# Side-chain swaps in a minibinder against altered inheritance of mitochondria protein 41

The starting design is a 63-residue minibinder that lays two helices against a helical site on Umbelopsis altered inheritance of mitochondria protein 41 (possibly one domain of it).

Target: MQSIALRSALFRRSFQIASTRLYTTEANDSLLTRLKTDQKTYMRGRTQPDLMVVKSILSDFMYLGKSGNAPSTPDAGILTVLQRSMKKRQESISQYKSAGRQDLVDQEEKELEILQRYMPTQMTDNEIKDEVHKIVQEIGAASVKDLGKVMKAWNVDSSLADRKKVSDMVKGVLSGQ

Starting design: SAAEELLREIIEYSKTLRRKYEYHKEEYGDDNPDFLRSLAKRALNRLAAMAQIYLKKEEKEER

Modelled complex:
């Protein structure tokens, strides 16, 4: 509201953006198509480190296909690559901090932000909480001793909800009830 | 030990990186030299950091 109310040109952009997100059916953009489009844009603009991050995602996706573990869809493969890449950068950040290399930490954090642009929308805390309550009620979980049972019944892909966050939420629900 | 765990991580990381580098060199070598250079540079930075962590631990143990 604030940015829209301040400028009429931004109002038209904001309306167009909202309409695009609401009606992105014609884009039907796969992550693969989006990555290829962004690669071209960053190449023309010589935009770094964005270009190299996108190249690495695309290259890792092609490598995943060669490994004989073909994903069910291209987007499933891209999501796998994104998750692995983000975890590897988080590991690098920890190691670079321990080595006293803040310059490399900063570089990895910037690349991690770029990777996050391509991650699908995460479940909100409320959405996770609602699904946890649903599972707790379905299996009759009553205490934190049932944490393992609830986590075993949790069937949402880890790309949509971080398993540690889910585990913490489950603990909160079970101890609060 | 912590040193053994770190050396095993270096070995595993190096194996994974070598396979990935060789795949991309075979498939795209002349067409993607900037990517191959970036991959190698990242590997060197990561391995150097692992080595620094190891040397710090040895210095602490020698006190």
């Amino acid at each position: 509201m604030q940015s829209i109310a301040l400028r009429s040109a931004l109002f038209r952009r904001s309306f167009q953006i909202a309409s695009t997100r609401l009606y992105t059916t014609e884009a039907n953009d796969s992550l693969l198509t989006r990555l290829k489009t962004d690669q071209k844009t960053y190449m023309r603009g010589r935009t770094q480190p964005d270009l190299m991050v996108v190249k690495s995602i695309l290259s890792d996706f092609m490598y995943l296909g060669k490994s004989g573990n073909a994903p069910s869809t291209p987007d499933a493969g891209i999501l796998t690559v994104l998750q692995r890449s983000m975890k590897k950068r988080q590991e690098s950040i920890s190691q670079y901090k321990s080595a006293g290399r803040q310059d490399l930490v900063d570089q990895e954090e910037k690349e991690l932000e770029i990777l996050q642009r391509y991650m699908p929308t995460q479940m909100t805390d409320n959405e996770i909480k609602d699904e946890v309550h649903k599972i707790v009620q379905e299996i009759g979980a009553a205490s934190v001793k049932d944490l393992g049972k609830v986590m075993k019944a949790w069937n949402v892909d880890s790309s949509l909800a971080d398993r540690k966050k889910v585990s913490d939420m489950v603990k909160g629900v079970l101890s609060g009830q | 030990s912590a040193a053994e765990e770190l050396l095993r991580e270096i070995i595993e990381y190096s194996k994974t990186l070598r396979r990935k580098y060789e795949y991309h060199k075979e498939e795209y070598g002349d067409d993607n030299p900037d990517f191959l250079r970036s991959l190698a540079k990242r590997a060197l930075n990561r391995l150097a950091a692992m080595a620094q962590i190891y040397l710090k631990k040895e210095e602490k143990e020698e006190r």

On binder helix 1, R19 and Y23 rest against the target's Y63, and K20 pairs with its D60. On helix 2, F35 and S38 meet target M52, R42 and R46 engage target glutamates, and the later turns follow target Q95 to A99.

All structures, and all gains, losses and neutral effects, are computational estimates. Each variant is built on and compared with the reference, the best design so far.

## R42→Y

R42→Y appears highly detrimental to predicted binding. The arginine forms salt bridges with target E108 and E111, despite nearby target R89. Tyrosine has no charge to offer this acidic pair, a likely cause, although the variant cannot be placed reliably.

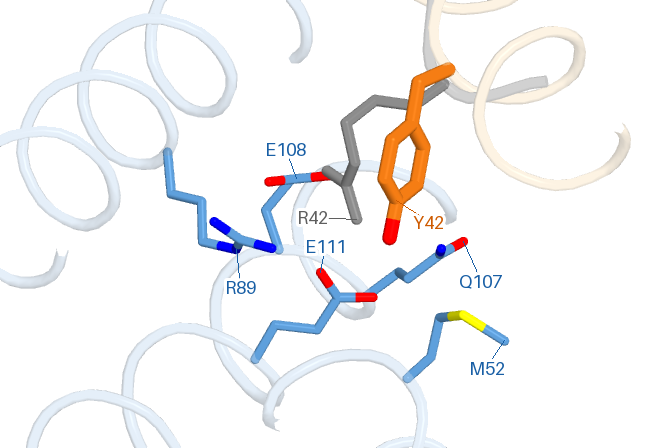
R42→Y overlaid on the reference pose near target R89, E108 and E111, with the old side chain gray, the new one orange and target residues blue. In every panel, a dashed line is a polar contact in that particular model; only those that persist from model to model count as bonds in the text.

## K20→E/F35→R

If K20→E/F35→R is made, binding is expected to be poorer. The pose becomes uncertain. Glutamate could repel target D60, the lysine's partner, while arginine puts a charge where F35 lies against target M52, K55 and S56. Either could be responsible.

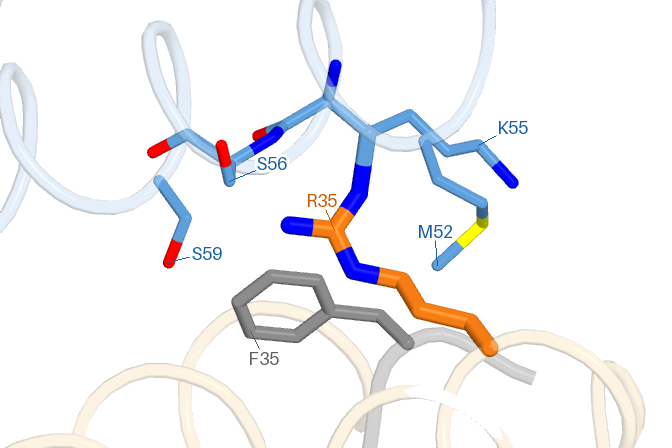
F35→R beside target M52, K55, S56 and S59.

## Y23→L/F35→M

Predicted binding after Y23→L/F35→M is essentially unchanged. L23 keeps target Y63 and K66 but loses M62, which binder Y28 picks up. M35 retains target M52 and K55 and trades S56 for S59. These nonpolar replacements seem adequate together.

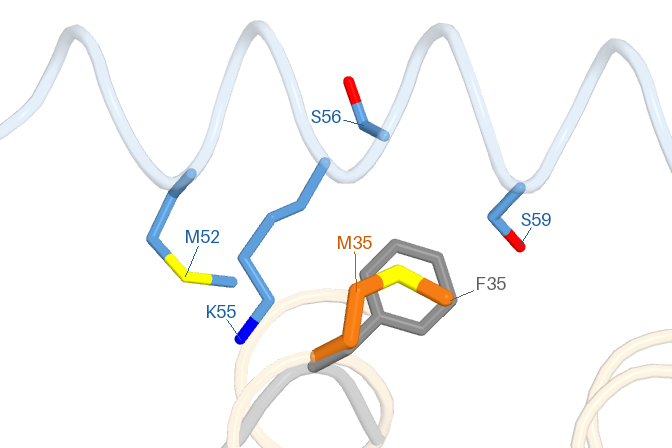
F35→M with target M52, K55, S56 and S59.

## Q52→K

The Q52→K variant shows similar predicted binding. Lysine keeps the glutamine's packing on target A99 and adds a hydrogen bond to its backbone, without evident benefit.

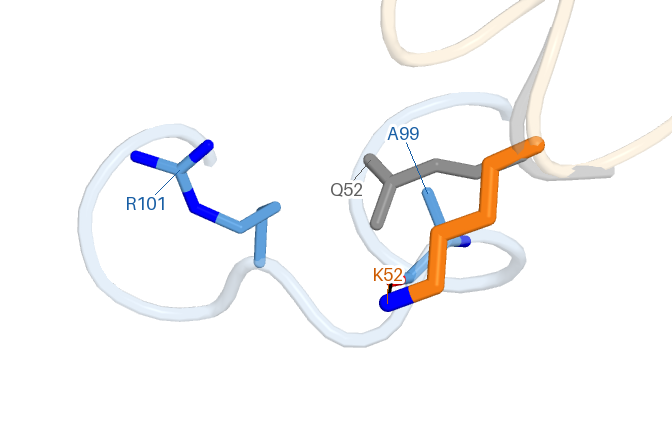
Q52→K near target A99 and R101.

## R42→N

For target binding, R42→N is computed to be strongly unfavorable. Again no dependable pose emerges. Asparagine is polar but short and neutral, so loss of the salt bridges to target E108 and E111 could explain both this result and the tyrosine's.

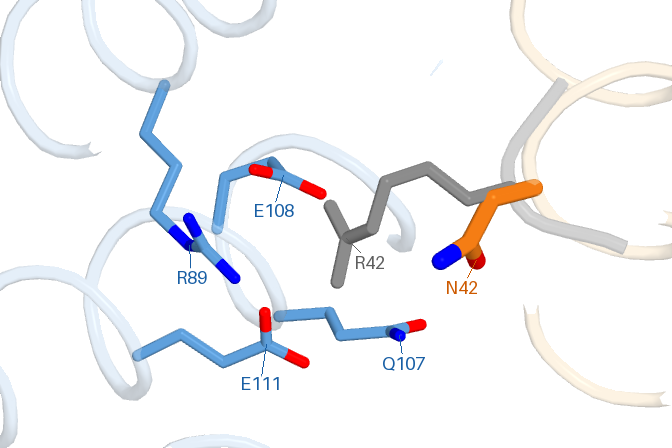
R42→N overlaid on the reference pose near target R89, E108 and E111.

## K56→N

Once K56→N is introduced, the modelled interaction persists at about the same strength. The lysine's hydrogen bond to the backbone of target S98 gives way to a glancing contact, suggesting that this bond contributes little.

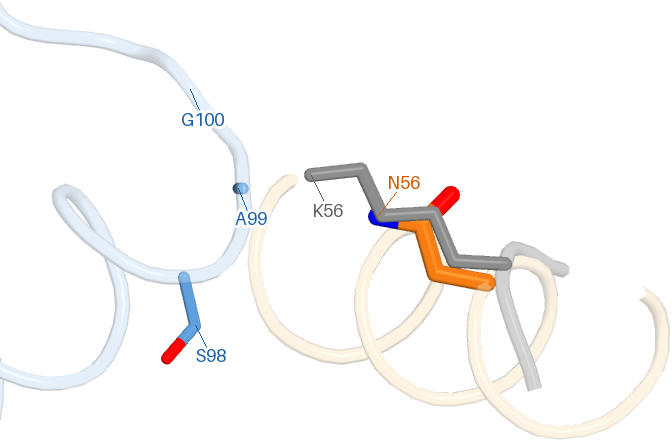
K56→N beside target S98, A99 and G100.

## S38→Y

S38→Y appears highly beneficial to predicted binding and becomes the reference. Serine packs only on target M52. Tyrosine keeps that contact, packs on target E111 and hydrogen-bonds to both R89 and E111, so a long ring with a polar tip seems well matched to this spot. On helix 1, binder E9 gains a salt bridge to target K88, and binder T16 meets target Y63.

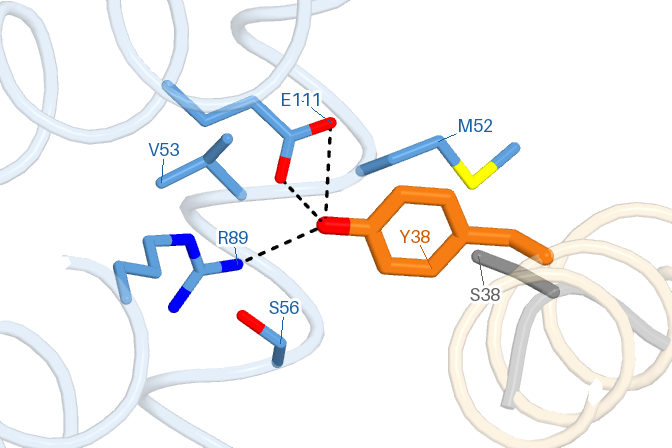
S38→Y among target M52, V53, S56, R89 and E111.

## F35→L/R42→K

If F35→L/R42→K is made, binding is predicted to be much poorer. Leucine keeps target K55 and S56 but loses M52 and S59, and the new contacts of binder E9 and T16 disappear. Lysine preserves both of the arginine's salt bridges. The contacts point toward position 35, but this pair cannot separate the swaps.

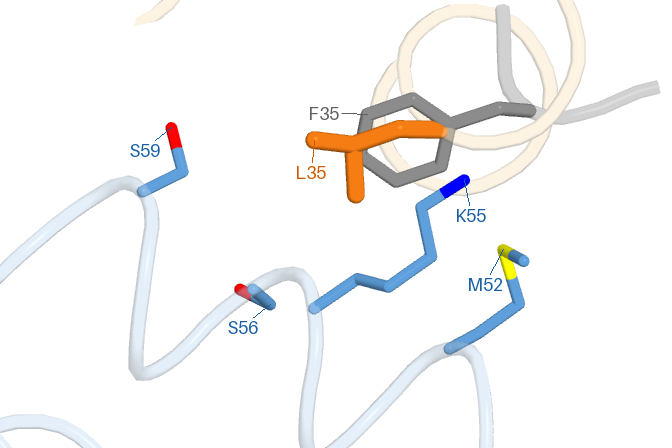
F35→L beside target M52, K55, S56 and S59.

## N45→D/E59→A

Predicted binding after N45→D/E59→A stays about level. Aspartate, similar in shape to asparagine, rests on the same target residues, Y96 and L104. Binder position 59 has no lasting target contact in either form.

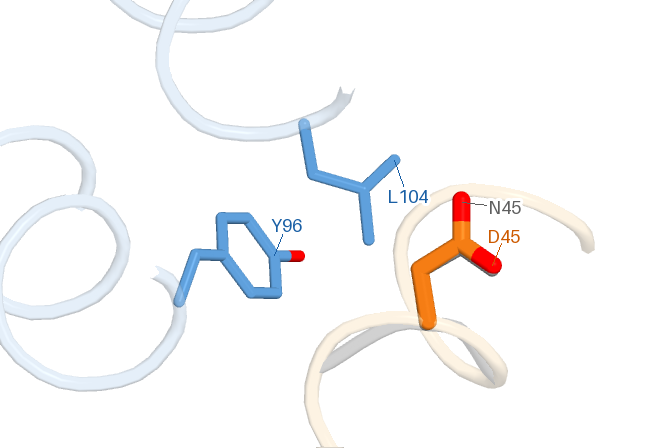
N45→D against target Y96 and L104.

## Y23→M/N45→D

The Y23→M/N45→D variant shows poorer predicted binding. M23 still lies against target M62, Y63 and K66, and D45 against target Y96 and L104, so the contacts leave the decline unexplained.

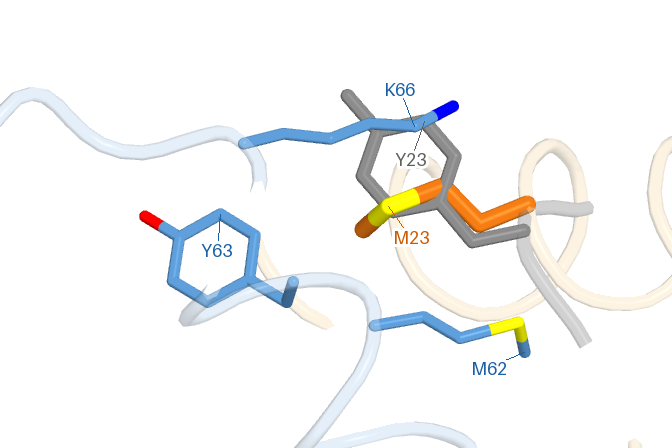
Y23→M against target M62, Y63 and K66.

## F35→L

F35→L alone is computed to be strongly unfavorable. Leucine again loses target M52 and S59, and binder E9, T16 and H24 lose contacts too. This swap is thus sufficient for a large decline. Since methionine reached both target residues and was tolerated in an earlier pair, reach may matter more than aromaticity.

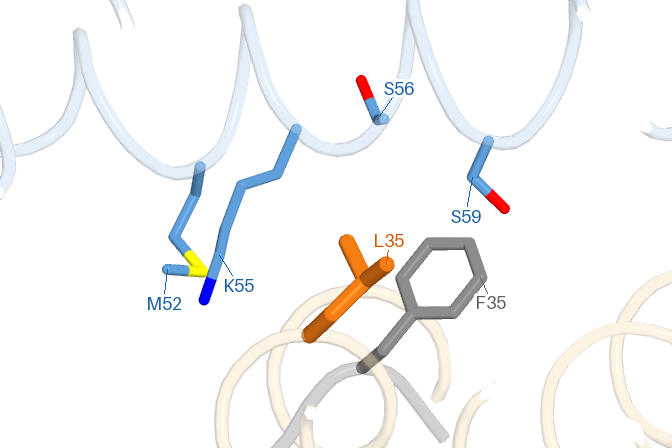
F35→L near target M52, K55, S56 and S59, with the reference binder overlaid on the new pose.

## N32→D/F35→L

Once N32→D/F35→L is introduced, the modelled interaction weakens. In the binder's loop, N32 only grazes target K55, whereas D32 forms a salt bridge with it. L35 still misses target M52 and S59. The decline is smaller than with F35→L alone, so the bridge may partly compensate.

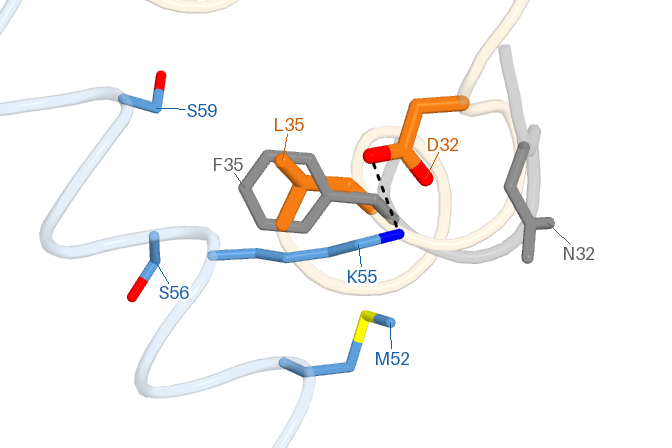
N32→D/F35→L with target M52, K55, S56 and S59.

## D30→S/K56→R

D30→S/K56→R appears detrimental to predicted binding. Serine gives up the loop's salt bridge to target K55. Arginine hydrogen-bonds to the backbone of target S98 and A99, which the lysine only brushes in this reference. The lost bridge may outweigh those bonds, although helix 1 also sheds contacts and neither swap is tested alone.

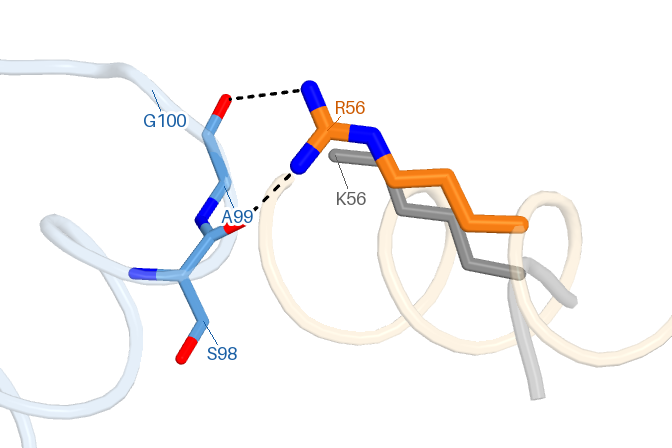
K56→R beside target S98, A99 and G100.

## K20→A/F35→L

If K20→A/F35→L is made, binding is expected to be poorer. Alanine loses the salt bridge to target D60 and the packing on Y63, while L35 again falls short of target M52 and S59. The decline is nevertheless milder than with F35→L alone, so it does not establish a cost for removing K20.

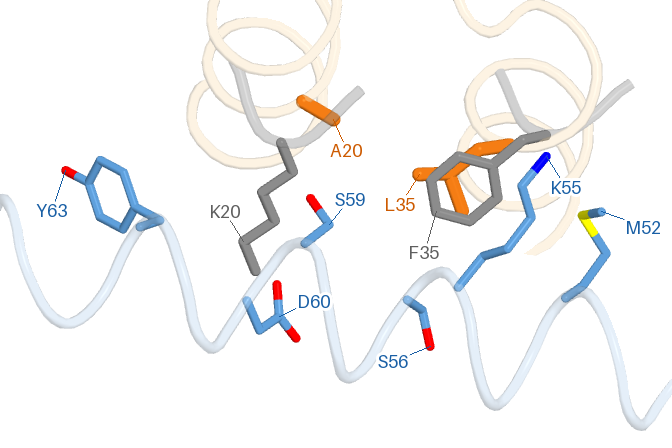
K20→A/F35→L with target M52, K55, S56, S59, D60 and Y63.

## E9→A/Y23→M

Predicted binding after E9→A/Y23→M is reduced. Alanine removes the salt bridge to target K88, and binder R46 loses its hydrogen bond to that residue's backbone. Methionine keeps all the tyrosine's partners. Weaker attachment at target K88 is a plausible cause, but the swaps are not separated.

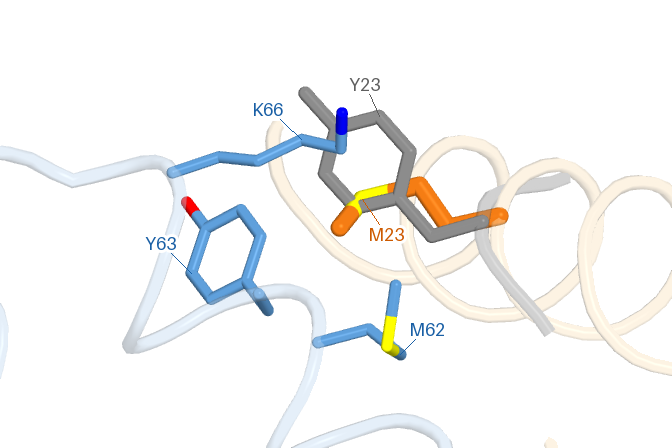
Y23→M beside target M62, Y63 and K66.

## Y23→M/Q52→I

The Y23→M/Q52→I variant shows better predicted binding and becomes the reference. M23 keeps target M62, Y63 and K66, and binder H24 shifts its packing from target S59 to M62. Isoleucine stays on target A99 but gives up the backbone hydrogen bond that glutamine makes in the outgoing reference. Nonpolar packing may suit that alanine, and the other Y23→M pairs both declined, but neither swap can be credited alone.

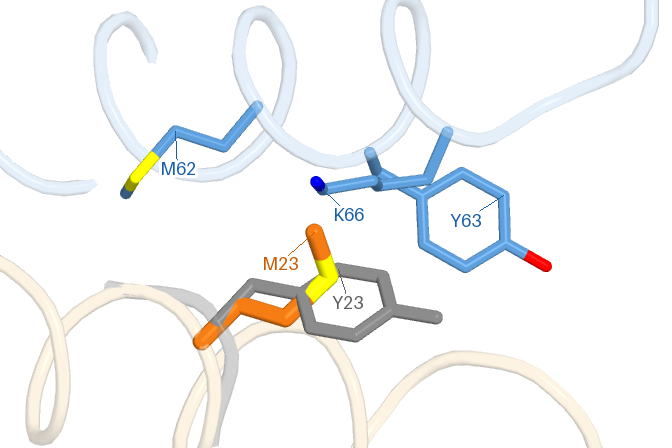
Y23→M with target M62, Y63 and K66.

## R42→K

R42→K is computed to be unfavorable for binding. The salt bridges to target E108 and E111 survive, while binder H24 and Y28 lose their packing on target M62. Charge alone seems insufficient: arginine's longer reach and broad guanidinium group may hold the acidic pair in a better geometry.

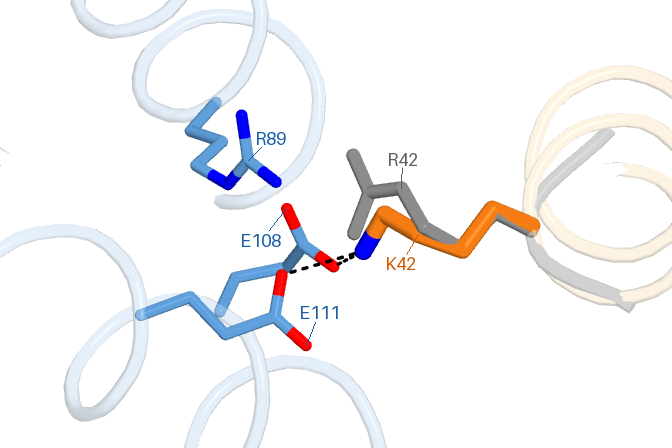
R42→K among target R89, E108 and E111.

## D34→E

Once D34→E is introduced, the modelled interaction remains much the same. Both acids merely skim target M52, and the extra methylene finds no new partner.

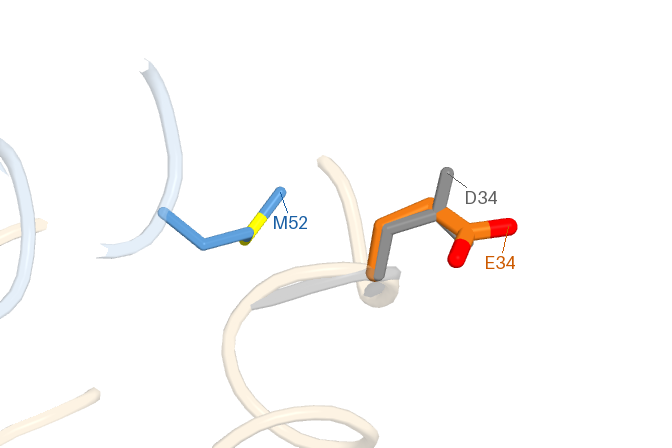
D34→E beside target M52.

## What the target wants from a binder

The best design carries Y23→M, S38→Y and Q52→I. It has a confidently modelled interface and is predicted to bind far better than the starting design.

Final design: SAAEELLREIIEYSKTLRRKYEMHKEEYGDDNPDFLRYLAKRALNRLAAMAIIYLKKEEKEER

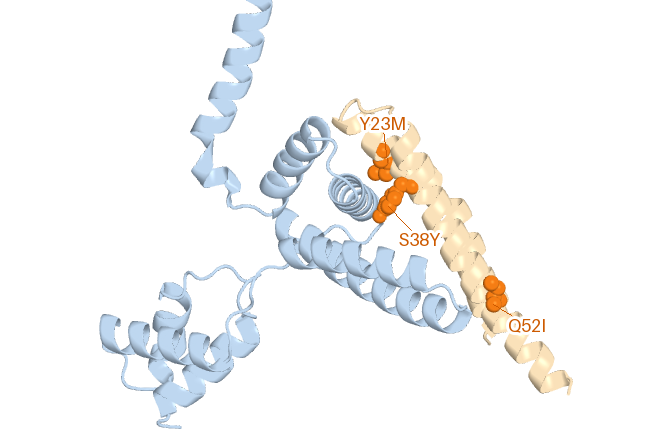
The final complex, with the target pale blue, the binder pale orange and side chains that differ from the start as orange spheres.

The predictions most clearly favor three residues on binder helix 2. Position 35 wants phenylalanine, or possibly methionine, to span target M52 to S59. Position 38 wants tyrosine, packing on target M52 and hydrogen-bonding to R89 and E111. Position 42 wants arginine facing target E108 and E111.

More tentatively, they favor keeping binder E9 and D30 opposite target K88 and K55, and combining methionine at 23, against target M62 and Y63, with isoleucine at 52, against target A99. Binder R46 makes extensive contacts but is never swapped. Positions 34, 45, 56 and 59 tolerate at least one alternative.

The swaps to avoid are leucine at 35 and tyrosine, asparagine or even lysine at 42. Extra hydrogen bonds to the target backbone around S98 and A99 bring no evident predicted gain.